# Interface edits in a peroxiredoxin minibinder

The target is a peroxiredoxin from Pseudomonadota.

Target sequence: MKQTVEHNKGMCFEATTQSGHKIIMDGSPEHGGQNKGVRPMELVLSAIGGCSSFDVILILKKSKQKITSCKVDISATRSDKVPAVFEKIQLDFYISGIDLSRLRVEKAVNLSVKKYCSVIKMLEQTVDIDYSLKIIEET

Starting binder sequence: GKKKKTIRVTEEEYEEIMYRALRAAYQNPALDDFSDRVFDALDEMYDEGSITVIVDDEEALEFIEEVLQ

The predicted pose of the binder on its target:
Amino acid sequence: MKQTVEHNKGMCFEATTQSGHKIIMDGSPEHGGQNKGVRPMELVLSAIGGCSSFDVILILKKSKQKITSCKVDISATRSDKVPAVFEKIQLDFYISGIDLSRLRVEKAVNLSVKKYCSVIKMLEQTVDIDYSLKIIEET
Amino acid sequence: GKKKKTIRVTEEEYEEIMYRALRAAYQNPALDDFSDRVFDALDEMYDEGSITVIVDDEEALEFIEEVLQ
């Protein structure tokens, strides 16, 4: 897997992914940026959310669950040291659908977070990662 | 008719069967339909603190039994 991250101007960077997509990164105004892109640490949280949700959707589709939405609210705490790495990350899943099996949905989320999500498996060795789940039945 | 076999599994065994089926399909896309049949077998009742799996597919049964060993 290969990517390129190239400085543009100021504190702005552009990543070009092997899949042919671009991500713009920038810093906050307090740290010399212009807020024209995401922060690098925001991408780490987005990766956890995306990776874990992708697995959840895949598992639920194979379990014939009729999902109408899947949302993850992500919160994290950083160390007060330098470098300020993540110490804790919380994934709050909200899954809506029709005639959902609570057992199937609970197992899908647990399987993604505890076993299947590559991003979580990489980070959990140094980061305390937890999740919650709320199931919303639609009629 | 087809005879269904009932297997009691722990929550951890249930999750391991799901994980192995998903991994097999990722490693070999030709196994995607097979992984669906394994997941169909896992669509069973939670009862008395355990999960009951009813299997009427011989290949899925062999896979599940192999995972449980």
């Amino acid at each position: 897997m290969k990517q390129t991250v190239e400085h543009n101007k100021g504190m702005c960077f552009e990543a070009t992914t092997q899949s042919g997509h671009k991500i713009i990164m920038d810093g906050s105004p307090e740290h010399g940026g212009q807020n024209k892109g995401v922060r690098p640490m925001e991408l780490v949280l987005s990766a956890i959310g995306g990776c874990s949700s992708f697995d959840v959707i895949l598992i639920l589709k194979k379990s014939k669950q009729k999902i109408t939405s899947c949302k993850v609210d992500i919160s994290a705490t950083r160390s007060d040291k330098v470098p300020a790495v993540f110490e804790k990350i919380q994934l709050d899943f909200y899954i809506s659908g029709i005639d959902l099996s609570r057992l199937r949905v609970e197992k899908a989320v647990n399987l993604s977070v505890k076993k299947y999500c590559s991003v979580i498996k990489m980070l959990e060795q140094t980061v305390d990662i937890d999740y919650s789940l709320k199931i919303i039945e639609e009629t | 008719g087809k005879k269904k076999k009932t297997i009691r599994v722990t929550e951890e065994e249930y999750e391991e069967i799901m994980y192995r089926a998903l991994r097999a399909a990722y490693q070999n896309p030709a196994l995607d339909d097979f992984s669906d049949r394994v997941f169909d077998a896992l669509d069973e009742m939670y009862d008395e603190g355990s999960i009951t799996v009813i299997v009427d597919d011989e290949e899925a049964l062999e896979f599940i039994e192999e995972v449980l060993q």

All structures and effects on binding described here come from computed models of the complex, not from measurements.

## The binder loop beside target R104

Round 1 makes the edits D43G and E44D in the loop after binder helix 2. Binder D43 rests against target R104 and forms a salt bridge with it, while binder E44 only grazes target L103 and R104. The pair is predicted to be advantageous and becomes the current lead. G43 makes little contact, but D44 hydrogen-bonds to target S101 and lies against S101 and L103. Glycine may give the loop the freedom to seat the shorter aspartate, although neither edit is tested alone.

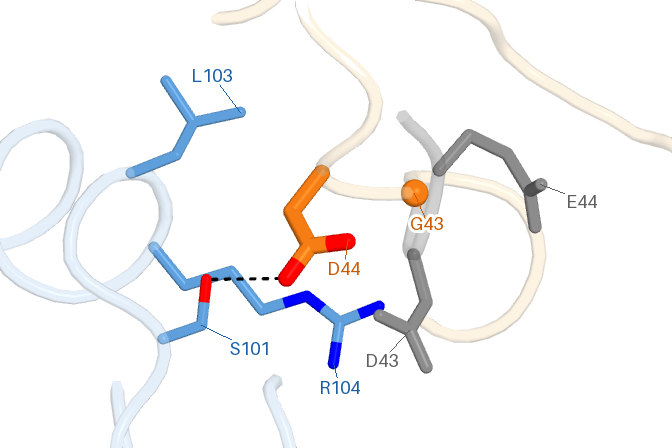
D43G and E44D beside target S101, L103 and R104, with old side chains in gray, new ones in orange and target residues in blue. Throughout, dashed lines are the polar contacts of just the one model drawn; the text goes by what most predictions agree on, which may be fewer bonds.

## The binder helices facing target K107 and K62

Round 2 combines E15Y and D32Q. Binder E15, in helix 1, forms a salt bridge with target K107 and a hydrogen bond with N110; binder D32, in helix 2, pairs with target K62. Predicted affinity falls sharply, and the current lead stands. The variant cannot be placed reliably on the target. Each edit removes an acid facing a lysine, so lost charge pairing is a likely cause.

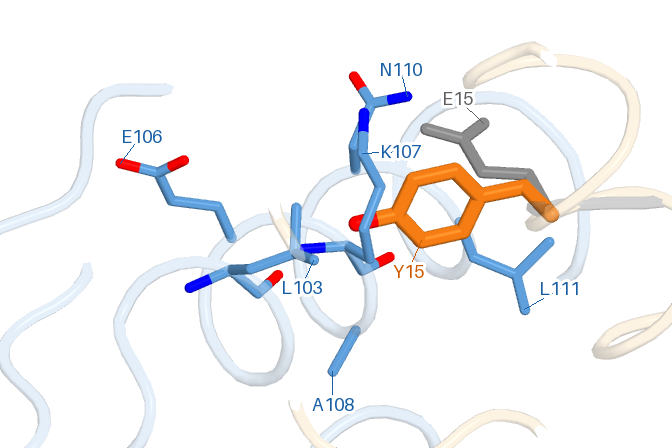
E15Y, overlaid on the earlier pose, near target K107, N110 and L111.

Round 3 tests F39M in binder helix 2, where the phenylalanine lies against target K62. The variant ranks lower and is dropped. Its binding geometry is uncertain, but a flat, rigid ring may support the hydrocarbon stem of the lysine better than a flexible methionine does.

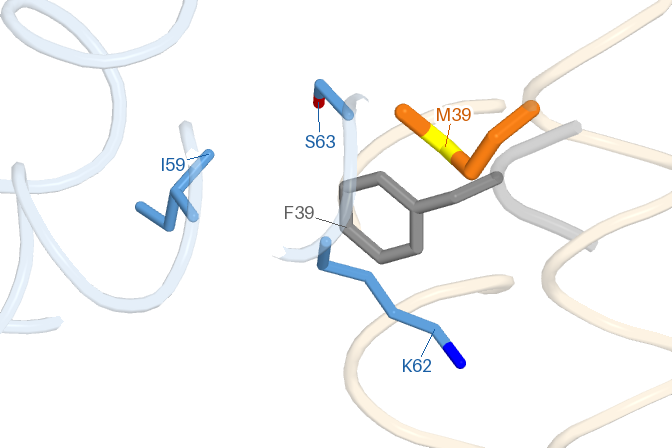
F39M with target I59, K62 and S63.

Round 4 pairs S35W in binder helix 2 with I51L in strand 2. The serine hydrogen-bonds to target K62, and the isoleucine touches target L103. This design is predicted to bind worse and is not kept. No dependable pose emerges. Tryptophan replaces a small hydroxyl with a bulky ring, and leucine moves a side-chain branch, so either could disturb the fit.

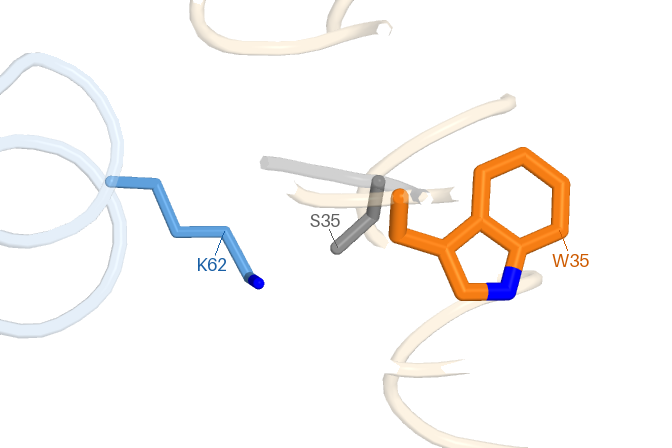
S35W, overlaid on the earlier pose, beside target K62.

Round 5 introduces Y14M in binder helix 1, replacing a tyrosine that leans on target K107. The edit is predicted to be damaging and is discarded. The model leaves the new contacts unresolved; methionine plausibly lacks the broad surface that the ring offers the lysine.

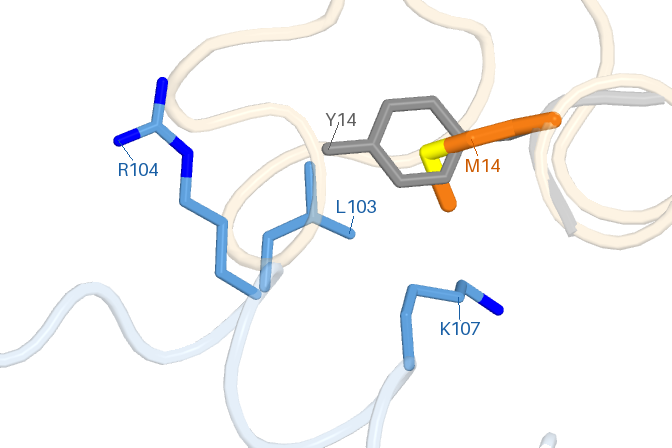
Y14M, overlaid on the earlier pose, with target L103, R104 and K107.

Round 6 makes E15R and R23Y in binder helix 1. The glutamate engages target K107 and N110, whereas the arginine only brushes target Y116. The variant ranks far below the current lead, which is retained. Its placement is unreliable, but arginine at position 15 would put a positive charge beside target K107. Both rounds that replace binder E15 fare badly, suggesting that the acid matters, though each includes a second edit.

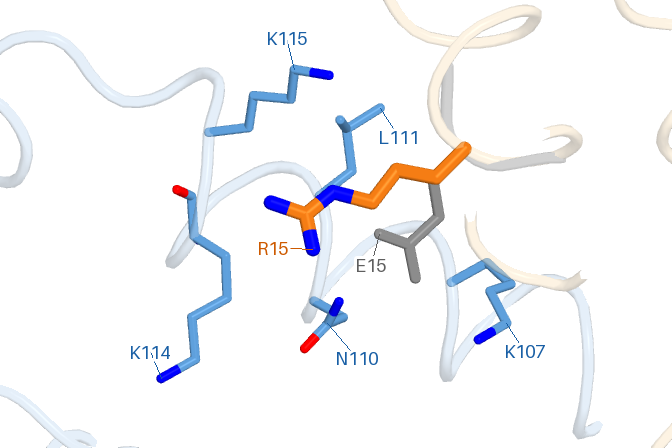
E15R, overlaid on the earlier pose, near target K107, N110, L111, K114 and K115.

Round 7 combines E11K and L22F, also in helix 1. Binder E11 forms a salt bridge with target K107, and binder L22 nestles among target L58, I59, K62 and Y116. Predicted affinity falls, and neither edit is carried forward. Without a trustworthy pose, charge repulsion at position 11 and crowding at position 22 both remain possible explanations.

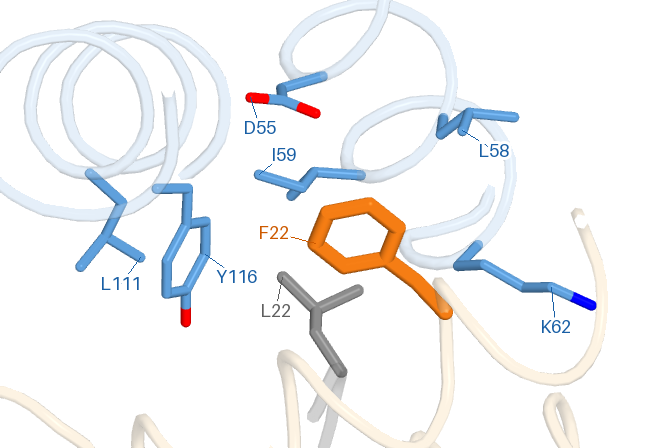
L22F among target D55, L58, I59, K62, L111 and Y116.

## The interface rim and the patch around target Y116

Round 8 introduces R20Q in binder helix 1 and M45E in the loop. Neither original residue has a persistent contact with the target. The variant is predicted to bind better and takes over as the current lead. The new side chains also stay clear of the target, so contacts do not explain the gain. Both edits make the binder more negative, which may suit a site rich in lysine and arginine.

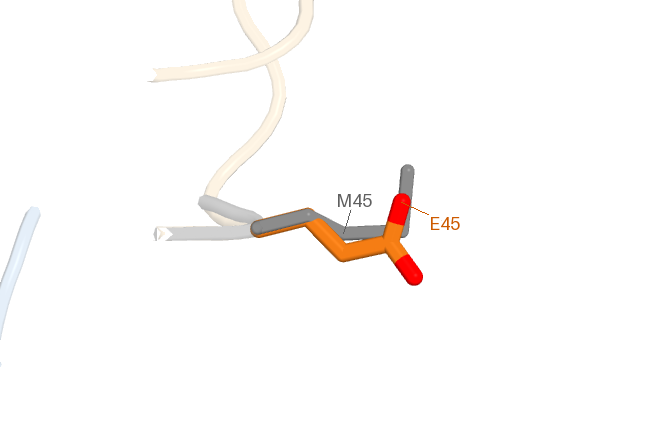
M45E, with no target residue near enough to be shown.

Round 9 tests Y26R with D44E. Binder Y26, in helix 1, skims target Y116, while binder D44 hydrogen-bonds to target S101 and lies against S101, L103 and R104. The pair ranks lower and is set aside. Binder R26 gains a hydrogen bond and closer contact with target Y116, but binder E44 disengages and binder L22 loses touch with target L58. These losses may outweigh the new bond.

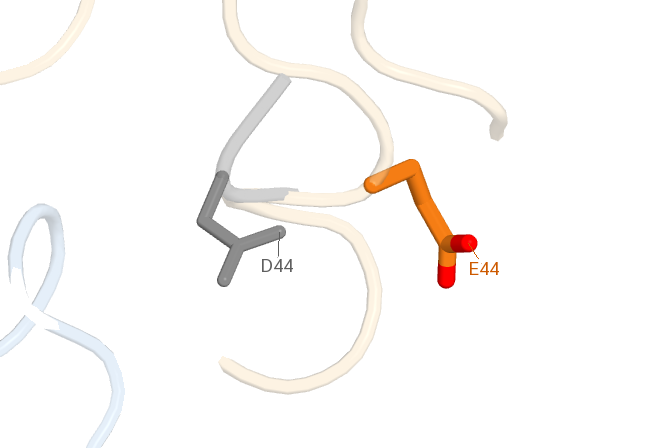
D44E, with the earlier binder overlaid on the new pose and no target residue near enough to be shown.

Round 10 makes the single edit L22Y, at the binder leucine surrounded by target L58, I59, K62 and Y116. It is predicted to be severely damaging, so leucine stays. The model finds no convincing arrangement of the complex. Tyrosine is probably too large for this mostly hydrophobic patch, and its hydroxyl may be costly to bury.

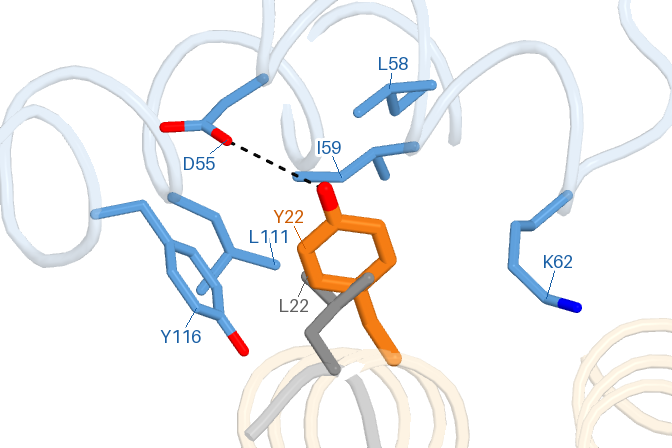
L22Y among target D55, L58, I59, K62, L111 and Y116.

Round 11 pairs Y19F with L22F in helix 1. Binder Y19 rests on target K115 and Y116, next to the patch filled by binder L22. The design is predicted to bind much worse and is rejected. F22 keeps the leucine's partners, and F19 keeps the tyrosine's while adding target L111. Farther away, binder D32 gains a backbone hydrogen bond with target K62, binder F39 reaches target S63, and binder D44 trades packing against target S101 and L103 for a salt bridge with R104. These contacts do not readily explain the drop, although every variant with a ring at position 22 ranks lower.

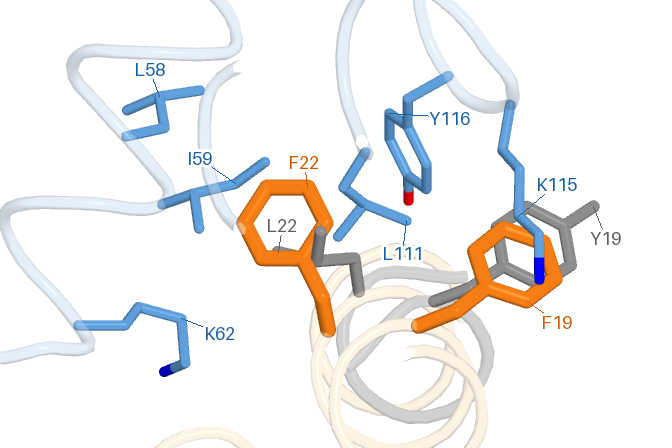
Y19F and L22F with target L58, I59, K62, L111, K115 and Y116.

Round 12 combines Y26L and F39N. Binder Y26 has only a glancing contact with target Y116, and binder F39 lies along target K62. Predicted affinity falls steeply, leaving the current lead unchanged. L26 remains marginal, while N39 gives up the lysine for a backbone hydrogen bond with target R104. Some contacts appear elsewhere, but binder S35 loses its hydrogen bond to target K62, and binder D44 loses packing against target L103 and R104. Together with round 3, this suggests that the F39 ring helps seat helix 2 on the lysine, though Y26L may contribute.

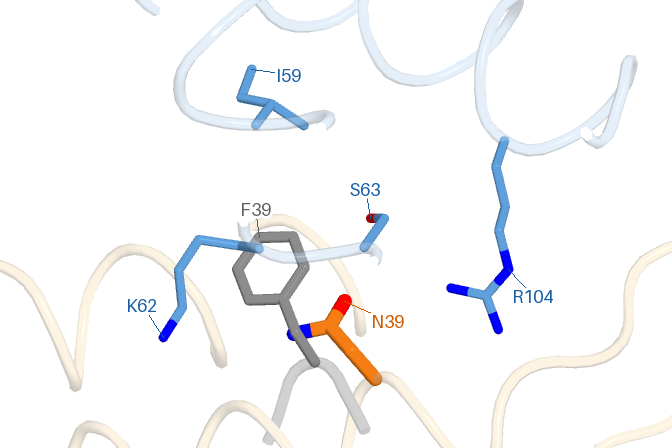
F39N with target I59, K62, S63 and R104.

Round 13 makes R23F and D44E. Binder R23 lightly touches target Y116, and binder D44 sits against target S101, L103 and R104. The variant ranks far lower and is dropped. F23 has no lasting contact. E44 forms a backbone hydrogen bond with target S101 and a salt bridge with R104, but leaves target L103, which binder Y46 now meets. The contacts give no clear cause. Aspartate is present at position 44 in the higher-ranked design each time it is compared with glutamate, but never as the only difference.

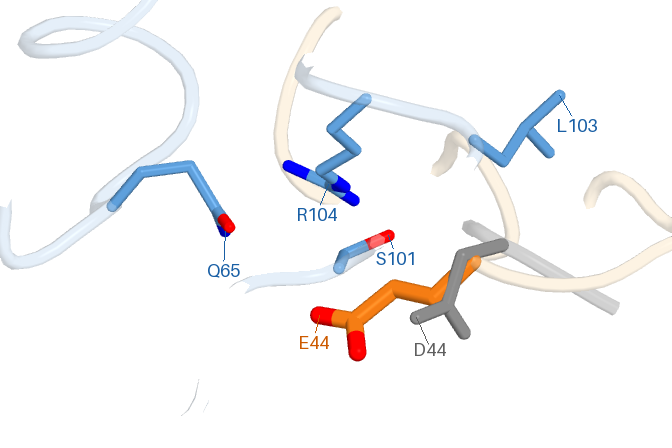
D44E with target Q65, S101, L103 and R104.

## The binder scaffold and the surface at target L103 and K107

Round 14 tests A60V in binder helix 3, at a position with no regular target contact. The edit is predicted to be tolerated, ranking about level with the current lead, and is not adopted. Valine also stays off the target, and binder E15 gains packing against target N110. A small change outside the interface probably has little leverage here.

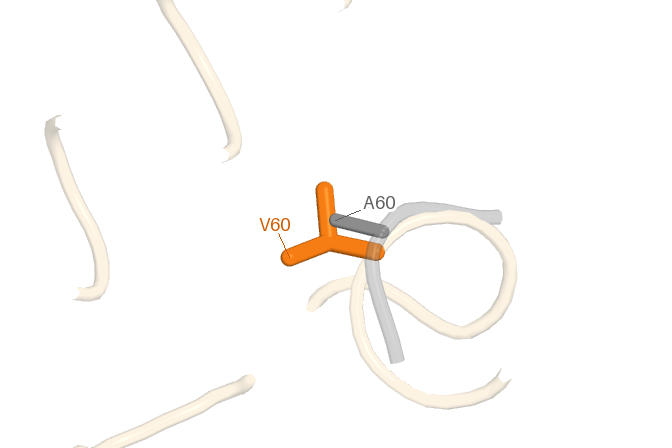
A60V, with no target residue near enough to be shown.

Round 15 introduces E11D, shortening a binder acid that lies against target K107 and forms a salt bridge with it. Predicted affinity rises, and the variant becomes the current lead. Aspartate preserves both interactions. Binder Y14 and Y46 now meet target L103, while binder D44 releases it. The shorter side chain may let the binder settle more snugly while keeping the charge pair.

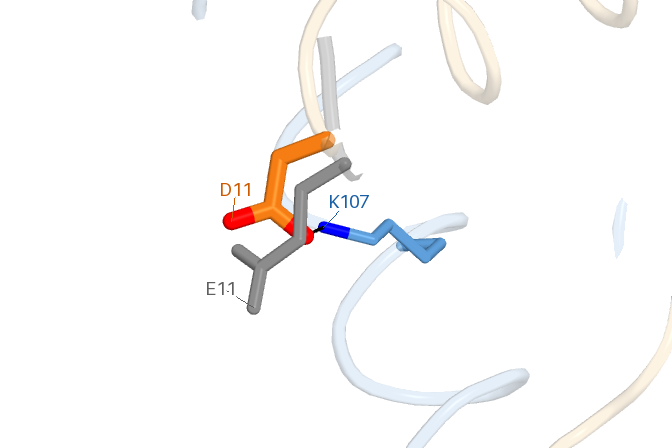
E11D beside target K107.

Round 16 makes I51F in binder strand 2, where isoleucine contacts target L103. The design is predicted to bind worse, so isoleucine is retained. The ring lies against target K107 instead; binder Y14 also loses target L103, and binder D44 loses its packing against target R104. The larger side chain appears to disrupt the fit of its neighbors.

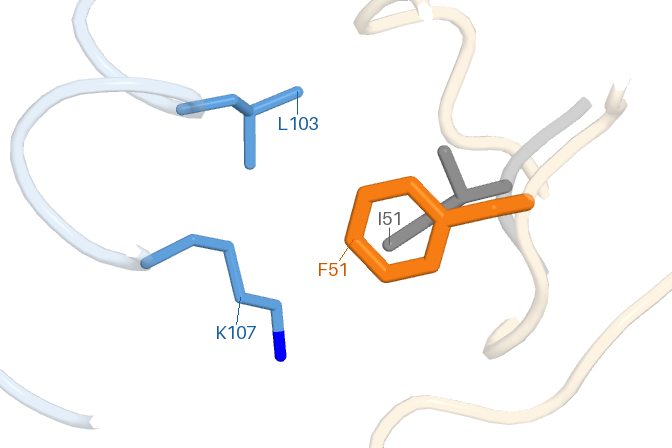
I51F with target L103 and K107.

Round 17 tests S50L at a binder loop position that has no sustained contact with the target. The variant ranks higher and is carried forward as the current lead. Leucine does not engage the target either, but binder D44 gains a salt bridge with target R104. An indirect effect on loop shape is possible, though that bridge also appears in lower-ranked variants and is not a sufficient explanation.

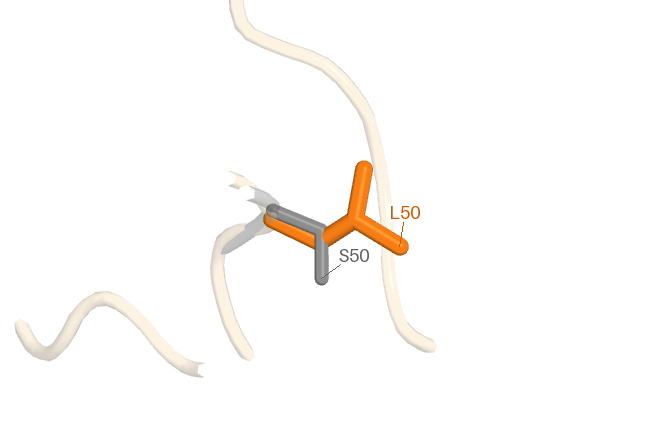
S50L, with no target residue near enough to be shown.

## The packing face of binder helix 1

Round 18 introduces Y14K at the binder tyrosine that spans target L103 and K107. The edit is predicted to be highly damaging and is discarded. The new lysine makes no stable contact, and the binder shifts on the target. Binder D11 loses target K107 altogether, while binder E15 moves toward target L111 and K115, forming a salt bridge with the latter. Loss of the ring probably matters, as in round 5, and a positive charge near target K107 may add repulsion.

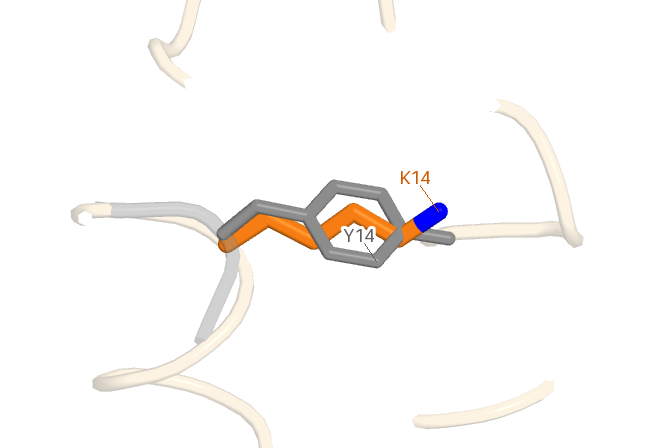
Y14K, with the earlier binder overlaid on the new pose and no target residue near enough to be shown.

Round 19 makes L22V, trimming the binder side chain that contacts target L58, I59, K62 and Y116. Predicted affinity falls, and the current lead stands. Valine reaches only target Y116, although binder Y19 picks up target L111. Since the larger aromatic replacements also rank lower, this patch seems to select for the size and shape of leucine.

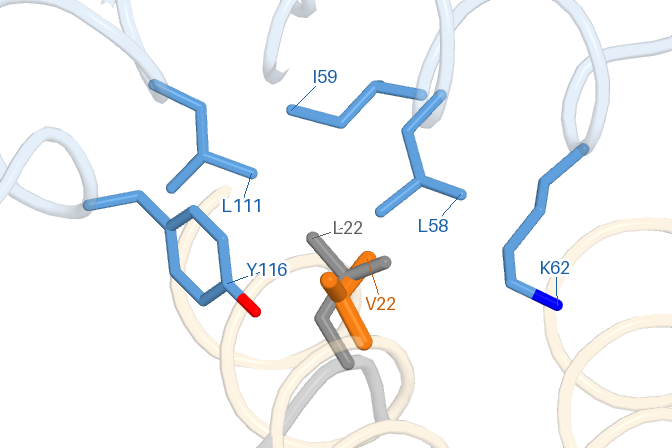
L22V with target L58, I59, K62, L111 and Y116.

## The interface as a whole

The best design is the lead from round 17, which carries E11D, R20Q, D43G, E44D, M45E and S50L. It ranks far higher than the starting binder, and its interface is predicted with confidence.

Final binder sequence: GKKKKTIRVTDEEYEEIMYQALRAAYQNPALDDFSDRVFDALGDEYDEGLITVIVDDEEALEFIEEVLQ

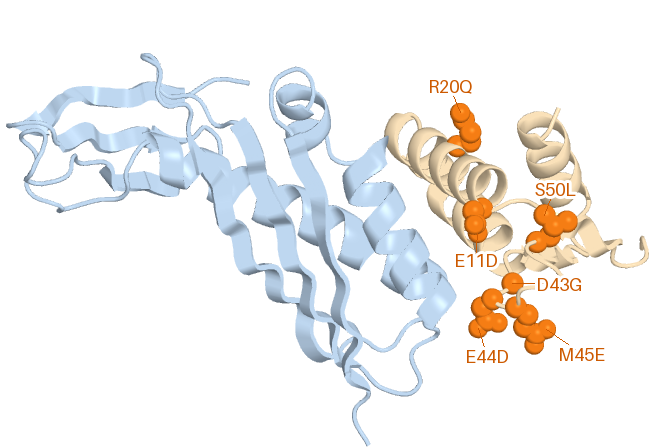
The final complex, with the target in pale blue, the binder in pale orange and side chains that differ from the start as orange spheres.

The predictions favor an acidic binder face matched to the target's basic side chains. Binder D11 and E15 pair with target K107, binder E16 with target K115, binder D32 and D36 with target K62, and binder D40 with target K64. Aspartate is preferred to glutamate at position 11 and, less certainly, at position 44, where it follows a glycine and engages target S101 and R104. Binder E16, D36 and D40 are never edited, so their roles rest on modelled contacts alone.

Among these charges, the models favor closely fitted packing residues: tyrosine at binder position 14 against target L103 and K107, leucine at 22 among target L58, I59, K62 and Y116, phenylalanine at 39 along target K62, and isoleucine at 51 against target L103. Binder M18, Y19 and Y46 extend this packing, and binder S35 adds a hydrogen bond to target K62. Positions without direct contact can also improve predicted binding, as S50L and the combined R20Q and M45E show.

The clearest things to avoid are removing the ring at binder position 14 or 39, enlarging or shrinking the leucine at 22, and placing phenylalanine at 51. Evidence from paired edits also argues against a positive charge at 11, loss of the acid at 15 or 32, and a bulky residue at 35.